The surface that this antibody Fv covers on the YgiT-type zinc finger protein is built from two loops, the neighboring strands and part of a helix. It mixes exposed backbone and acidic side chains with aromatic and aliphatic patches. All structures and outcomes here are computational predictions, not experimental measurements.

Target sequence: MKIEIEWLHDSYDNCETCGTSYAEGARVYVDGALAVDMSPVAHCLGGAHYSDSDVYSAILKHLGHEVLIRPEPASTQS

Starting design: VH: EVKLEESGGGLVQPGGSMKLSCAASGFNITPQKIDWVRQSPEKGLEWVAEIKNKQLEYATNYAESVKGRFTISRDDSRSVVYLQMNNLKPEDTGIYYCTGNNTQYWGQGTTLTVSS VL: DIVLTQSPASLAVSLGQRATISCRASESLKDSRADRLNWFQQKAGQPPKFLIYAATNLHSGVPARFSGSGSGTDFSLIIHPVEEDDTAVYFCQQHRYLPYTFGGGTKLEIK

The two are predicted to dock like this:
């Protein structure tokens, strides 16, 4: 199985309120087929943005894994 | 005009509840992740909560200091995000900002005062 | 939690000179794509204003006299030449790891 991540960037420069807006995201292909489409959209305030962890979680879910976040132990924040 | 506008702040006693609203004008929040950030003289700027878009199943995350007491939610059809705040403490006092475009844009803020 | 330590806490700079504000992170802010550090300007009575993203990229509409540098854990905001309008508190912010955290701020004054 081959997983390919296409990291993407978008910008939008026609917003009088925000100036240029920027967004990041990715497309992910599994064996050449589009599996995850988190294409970024930059817009004034209406854009779509995706972190690396968003992308990785989506890949795992696409492959049929259940992704759960365990509660942090109370004593480890810093 | 495109903006985020917070409302619902005010004076509340410790242990009380308050609900903040963040209304979007001139755009649709549907593809956005929205964050609440607060500011106080004692603690400065402090991230409070985030709510992700539908693609990410509206997943939420909270600062440890508010976890279990605050609930972030959204109504995409009305382009509004809410912050329900329960069991309020004096330490929650501050200006609450709604932020969009991955904190690139900040509303004007709404002030919460928790005092007896 | 990632601690962002800003220095100095306050800075007085003559008109036309260079101001340098430091932000040090307790862990690397670099992910697969960029250093996840932003800079903001906050004037009295206003919300923070976005200045710089990914440590070095100037947001549109921000004057070219602002710049950012650094990578990993050590970052700087540079203002040259300093103008009277630059009187503000400046914050760094990391958004690589939850909880997202801010520096304590640096107050810039024009003397």
């Amino acid at each position: 199985m081959k997983i390919e991540i296409e990291w993407l960037h978008d910008s939008y420069d026609n917003c009088e309120t925000c100036g240029t807006s920027y967004a990041e995201g990715a497309r992910v292909y599994v064996d050449g087929a589009l599996a995850v489409d988190m294409s970024p959209v930059a817009h004034c305030l209406g854009g779509a943005h995706y972190s690396d962890s968003d992308v990785y979680s989506a890949i795992l879910k696409h492959l049929g894994h259940e992704v759960l976040i365990r509660p942090e132990p109370a004593s480890t924040q810093s | 005009e495109v903006k985020l506008e917070e409302s619902g702040g005010g004076l509340v006693q410790p242990g009380g509840s308050m609900k903040l609203s963040c209304a979007a004008s001139g755009f649709n929040i549907t593809p956005q992740k929205i964050d609440w950030v607060r500011q106080s003289p004692e603690k400065g700027l402090e991230w409070v909560a985030e709510i992700k878009n539908k693609q990410l199943e509206y997943a939420t995350n909270y600062a440890e200091s508010v976890k279990g007491r605050f609930t972030i939610s959204r109504d995409d059809s009305r382009s509004v995000v809410y912050l329900q705040m329960n069991n309020l403490k004096p330490e929650d006092t501050g200006i609450y900002y709604c932020t969009g475009n991955n904190t690139q844009y900040w509303g004007q803020g709404t002030t919460l005062t928790v005092s007896s | 939690d990632i601690v962002l330590t800003q220095s100095p806490a306050s800075l007085a700079v003559s008109l036309g000179q260079r101001a340098t504000i430091s932000c040090r992170a307790s862990e690397s802010l670099k992910d697969s794509r960029a250093d996840r550090l932003n800079w903001f300007q906050q004037k009295a009575g206003q919300p923070p204003k976005f200045l710089i993203y990914a440590a070095t990229n100037l947001h549109s509409g921000v004057p070219a006299r602002f710049s950012g540098s650094g990578s990993g854990t050590d970052f700087s905001l540079i203002i040259h030449p300093v103008e009277e309008d630059d009187t503000a508190v400046y914050f760094c912010q990391q958004h690589r790891y939850l909880p997202y955290t801010f520096g304590g701020g640096t107050k810039l004054e024009i003397k």

Numbering runs sequentially along each chain, not by an antibody scheme. Binder residues are marked heavy or light, and all others belong to the target. At the outset, the heavy chain covers Met38 and the loop around Leu45, and reaches Asp54 on the helix. The light chain meets Trp7, Thr20, Tyr22, Glu24 and Asp52. Each variant is built on the running best and compared with it.

Light S32I, in CDR-L1, ranks lower than the starting design. The serine hydrogen-bonds to Asp52 through both backbone and side chain, whereas isoleucine loses these bonds and only grazes Tyr56. A small hydroxyl probably suits the neighboring carboxylate better than a branched hydrocarbon does.

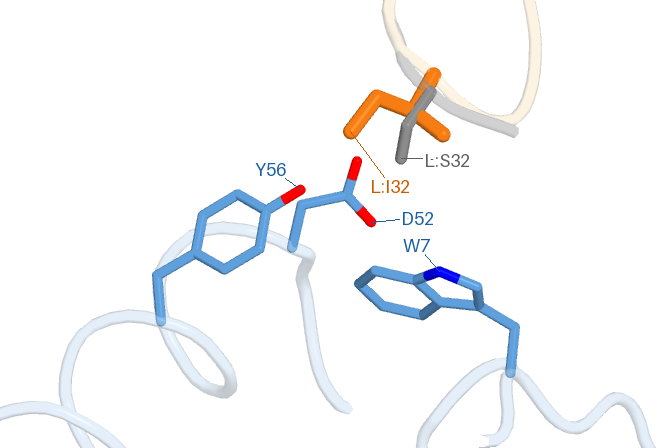
Light S32I near target Trp7, Asp52 and Tyr56, with the old side chain gray, the new one orange and the target blue. Here and below, any dashes link polar atoms that lie close in one sampled model; the text counts only contacts that most of the models share.

Heavy Q55W/light R36I is strongly disfavored, and the calculation finds no reliable binding arrangement. Heavy Gln55, in CDR-H2, originally rests on Met38 and Tyr50, while light Arg36, in CDR-L1, forms a salt bridge with Glu24. Either the bulky indole or the missing positive charge could be responsible.

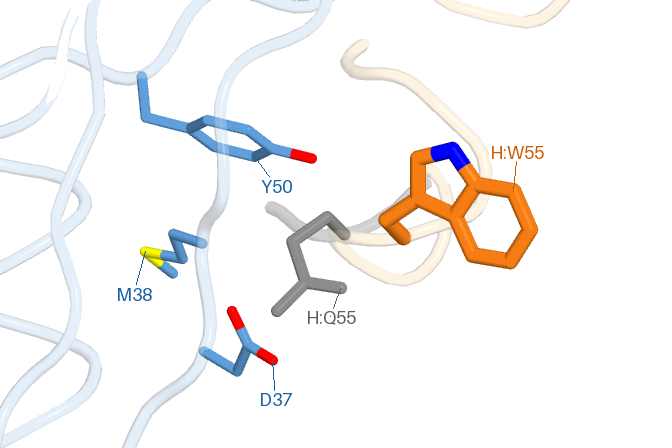
Heavy Q55W beside target Asp37, Met38 and Tyr50.

The calculation favors heavy Q55F with light Y97N/L98T, which becomes the running best. Heavy Phe55 lies against Met38, though it no longer packs on Tyr50 in this model. An aromatic ring is a plausible partner for methionine's polarizable thioether. The light substitutions lie in CDR-L3 and make no consistent target contact before or after, but an indirect contribution cannot be excluded.

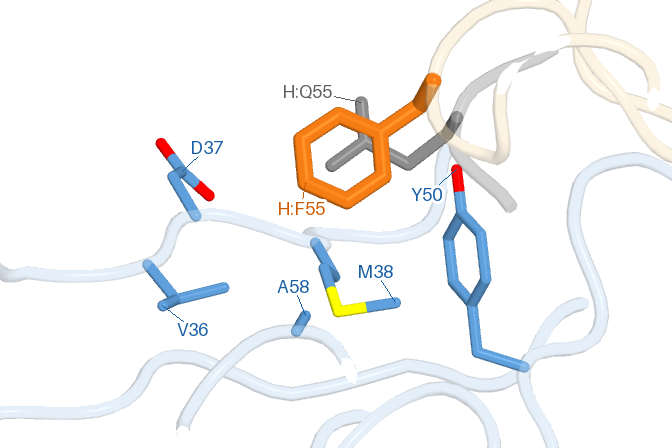
Heavy Q55F with target Met38, Tyr50 and nearby residues.

Light R33G ranks far lower. In the running best, this CDR-L1 arginine lies against Trp7, forms salt bridges with Glu24 and Asp52, and hydrogen-bonds to the Tyr50 backbone. With glycine, no dependable complex is predicted. Because the substitution stands alone, it suggests that the long, positive side chain is an anchor, although glycine may also loosen the loop.

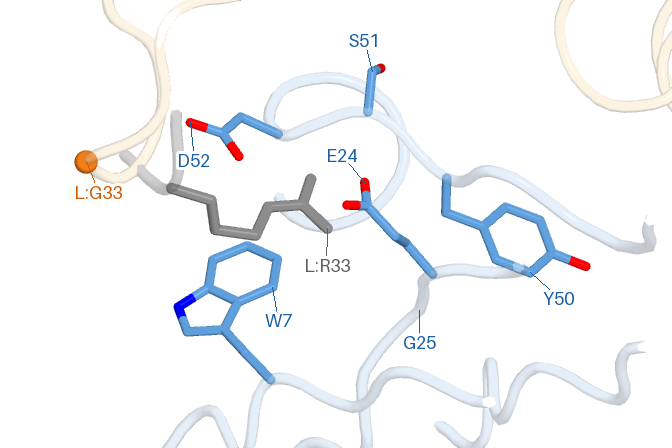
Light R33G, laid onto the earlier design's pose, near target Trp7, Glu24, Tyr50 and Asp52.

Heavy N101G/N102S with light R33M is disfavored. In CDR-H3, heavy Asn101 packs against Leu45 and Gly46 and hydrogen-bonds to His49 and the Gly47 backbone, while heavy Asn102 also bonds to His49. Their shorter replacements make only glancing contact. Light Met33 still reaches Trp7 and the acidic residues but cannot form salt bridges. Polar losses on either chain could explain the decline.

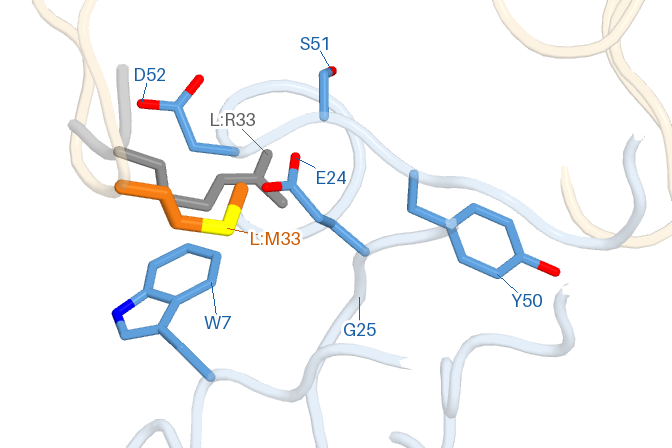
Light R33M among target Trp7, Glu24, Ser51 and Asp52.

Heavy P31A, in CDR-H1, leaves the ranking essentially unchanged and is not kept. Proline sits against Gly47 and Ala48, which alanine merely brushes, while heavy Val2 gains a backbone hydrogen bond to Thr17. The proline's packing appears dispensable.

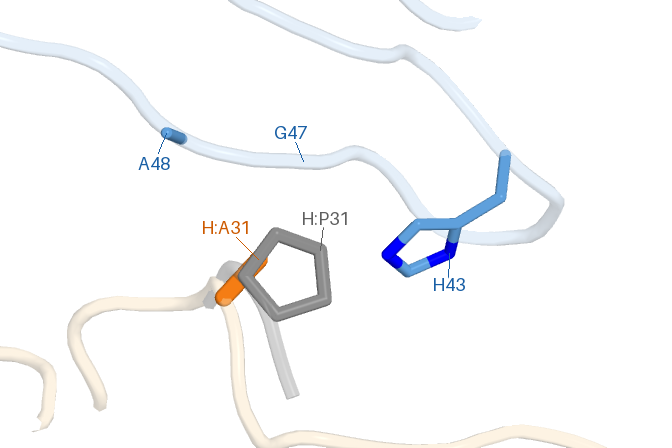
Heavy P31A next to target His43, Gly47 and Ala48.

Heavy F55I/light S60K ranks below the running best. Heavy Ile55 keeps contact with Met38 and adds Tyr50. In CDR-L2, light Ser60 hydrogen-bonds to the side chain and backbone of Thr20, and lysine trades these bonds for a salt bridge with Asp13. An exposed ion pair may be poor compensation for a close polar fit, though losing the aromatic ring may also matter.

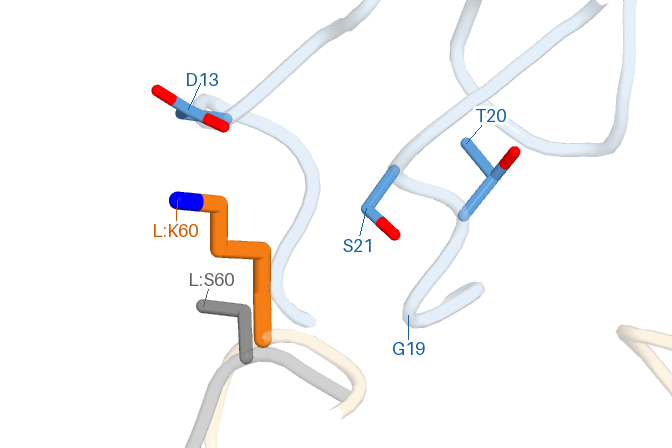
Light S60K with target Asp13 and Thr20.

With heavy N53V, the ranking holds about level, and the running best stays. This CDR-H2 asparagine packs against Tyr50 and hydrogen-bonds to it, whereas valine hardly reaches it. The bond seems to add little, perhaps because water can satisfy the same polar groups.

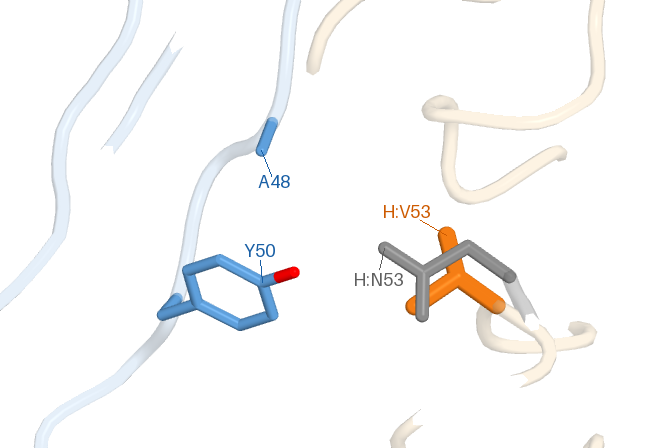
Heavy N53V near target Ala48 and Tyr50.

The calculation disfavors heavy F55L/N102Y. Heavy Leu55 contacts both Met38 and Tyr50. Heavy Tyr102 stays against His49 but exchanges the asparagine's hydrogen bond there for one to Asp54. The contacts give no clear explanation, since the interface gains some elsewhere too. Both aliphatic replacements for heavy Phe55 accompany a decline, but each comes with another substitution.

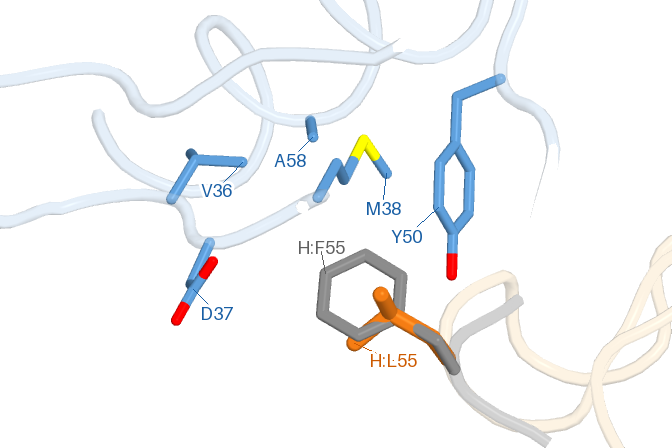
Heavy F55L beside target Met38 and Tyr50.

Heavy N101L with light D31Q/R33H ranks much lower, and no convincing complex emerges. Leucine cannot supply the side-chain hydrogen bonding of heavy Asn101 at the Gly47–His49 loop. Light His33 is shorter than arginine and mostly uncharged, a poor match for Glu24 and Asp52. Light Gln31 removes a CDR-L1 negative charge near Asp52, but any benefit is hidden in the combination.

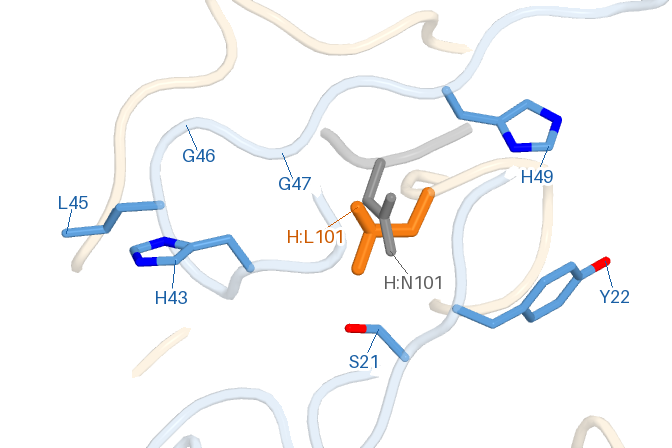
Heavy N101L near target Leu45, Gly46, Gly47 and His49.

Light S32D/Y53L is heavily disfavored. Light Asp32 hydrogen-bonds to Tyr56 instead of Asp52, and light Arg33 loses its salt bridge to Asp52. In the framework, light Leu53 still packs against Tyr22, as the tyrosine does. Adding negative charge beside an acidic patch is a likely cause, although the lost ring may contribute.

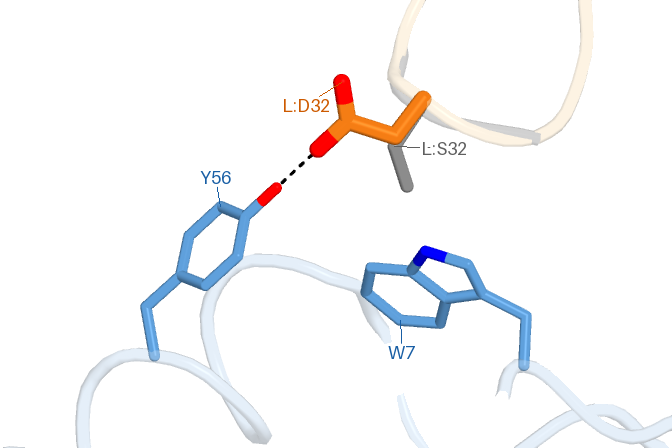
Light S32D near target Trp7 and Tyr56, with the old binder laid onto the new pose.

Heavy Q32D/Q104R ranks higher and is carried forward. In CDR-H1, heavy Gln32 hydrogen-bonds to the Leu45 backbone and touches Gly47. Aspartate instead bonds to His43 and the Gly47 backbone and nestles against Gly46 and Gly47, where a short hydrogen-bond acceptor plausibly fits well. In CDR-H3, heavy Gln104 only skims His49, whereas arginine lies against Tyr22, whose ring may favor a cation. Heavy Asn101 now also bonds to the Tyr22 backbone. Neither substitution can be credited separately.

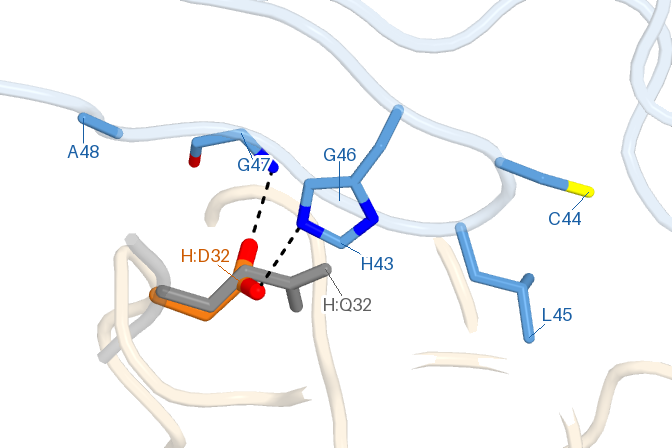
Heavy Q32D against the target loop from His43 to Ala48.

Light H95D, in CDR-L3, is favored by the calculation and joins the running best. Neither histidine nor aspartate makes lasting contact with the target, so the contacts do not explain the gain. An effect on loop shape or chain pairing is possible.

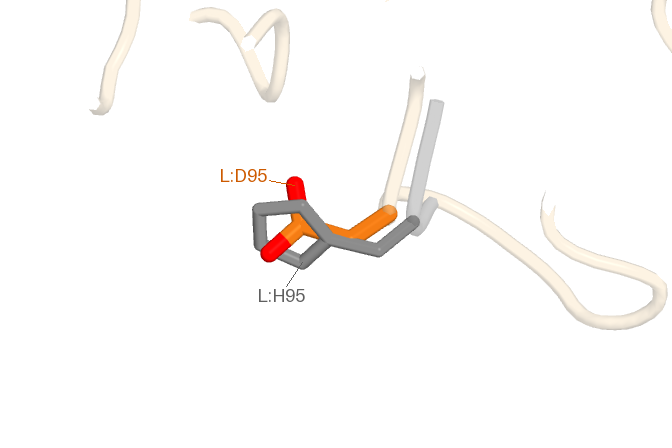
Light H95D, with no target residue close enough to be drawn.

Heavy N102T with light R33M/Y100H ranks lower. Heavy Thr102 gives up the hydrogen bond to His49, and light His100, in CDR-L3, loses the tyrosine's faint contact with that residue. Light Met33 again preserves packing on Trp7 without the salt bridges to Glu24 and Asp52. This is consistent with a need for charge as well as length, although the substitution is not isolated.

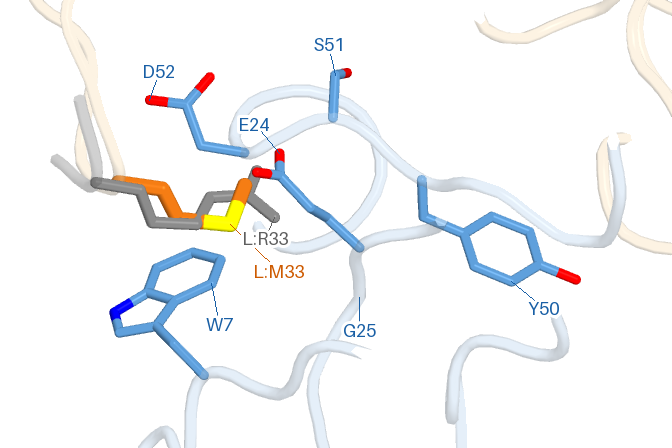
Light R33M with target Trp7, Glu24, Tyr50 and Asp52.

Heavy F55W/N101L falls far below the running best. Heavy Trp55 covers Met38 and Tyr50, as the phenylalanine does by this stage. Heavy Leu101 disengages from the target, giving up the asparagine's packing on Ser21, Leu45 and Gly46 and its bond to the Tyr22 backbone. Light His59 also loses its hold on Tyr22. The contacts point toward the leucine, but tryptophan too has appeared only in strongly disfavored variants.

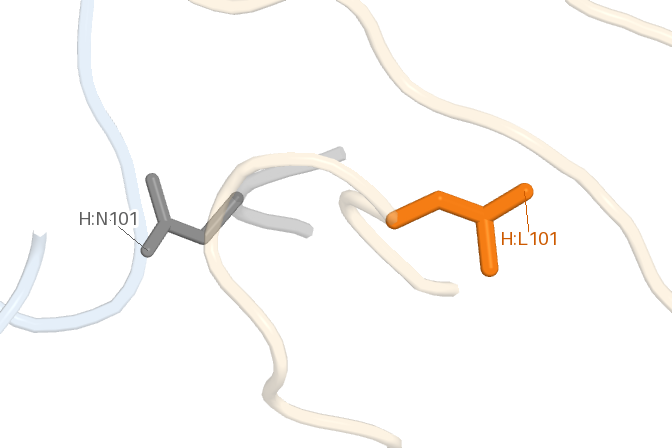
Heavy N101L, with the old binder laid onto the new pose and no target residue close enough to be drawn.

The best design overall combines heavy Q32D/Q55F/Q104R with light H95D/Y97N/L98T. It ranks far above the starting design, and its interface is predicted with confidence.

Final design: VH: EVKLEESGGGLVQPGGSMKLSCAASGFNITPDKIDWVRQSPEKGLEWVAEIKNKFLEYATNYAESVKGRFTISRDDSRSVVYLQMNNLKPEDTGIYYCTGNNTRYWGQGTTLTVSS VL: DIVLTQSPASLAVSLGQRATISCRASESLKDSRADRLNWFQQKAGQPPKFLIYAATNLHSGVPARFSGSGSGTDFSLIIHPVEEDDTAVYFCQQDRNTPYTFGGGTKLEIK

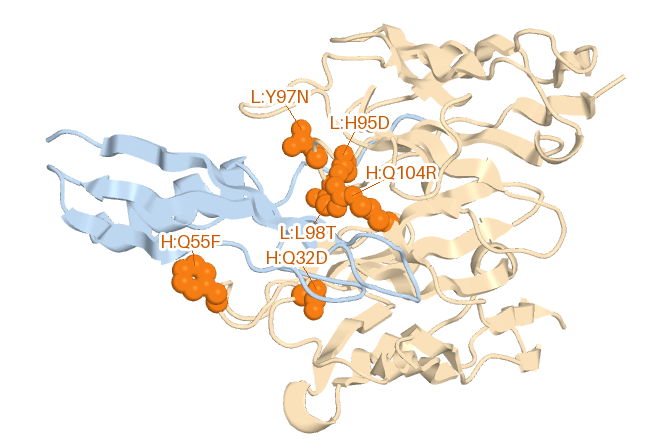
The final complex, with the target pale blue, the binder pale orange and side chains that differ from the start as orange spheres.

The predictions favor a binder that meets the target's acidic patch with positive charge and compact polar groups. The clearest requirements are light Arg33, spanning Trp7, Glu24 and Asp52, and light Ser32, bonding to Asp52. Evidence from combined substitutions also supports light Arg36 at Glu24, light Ser60 at Thr20, and heavy Asn101 and Asn102 between the Tyr22 backbone and His49. The favored combinations place heavy Asp32 by His43 and Gly47, heavy Arg104 on Tyr22 and heavy Phe55 on Met38. Light Asp95 is preferred without direct contact, while heavy positions 31 and 53 tolerate the small nonpolar replacements tried.

The calculations argue against stripping the charge from light Arg33 or putting a hydrophobic side chain at light position 32. Less directly, they discourage an acid at that position, replacement of the CDR-H3 asparagines, and tryptophan or aliphatic residues at heavy position 55.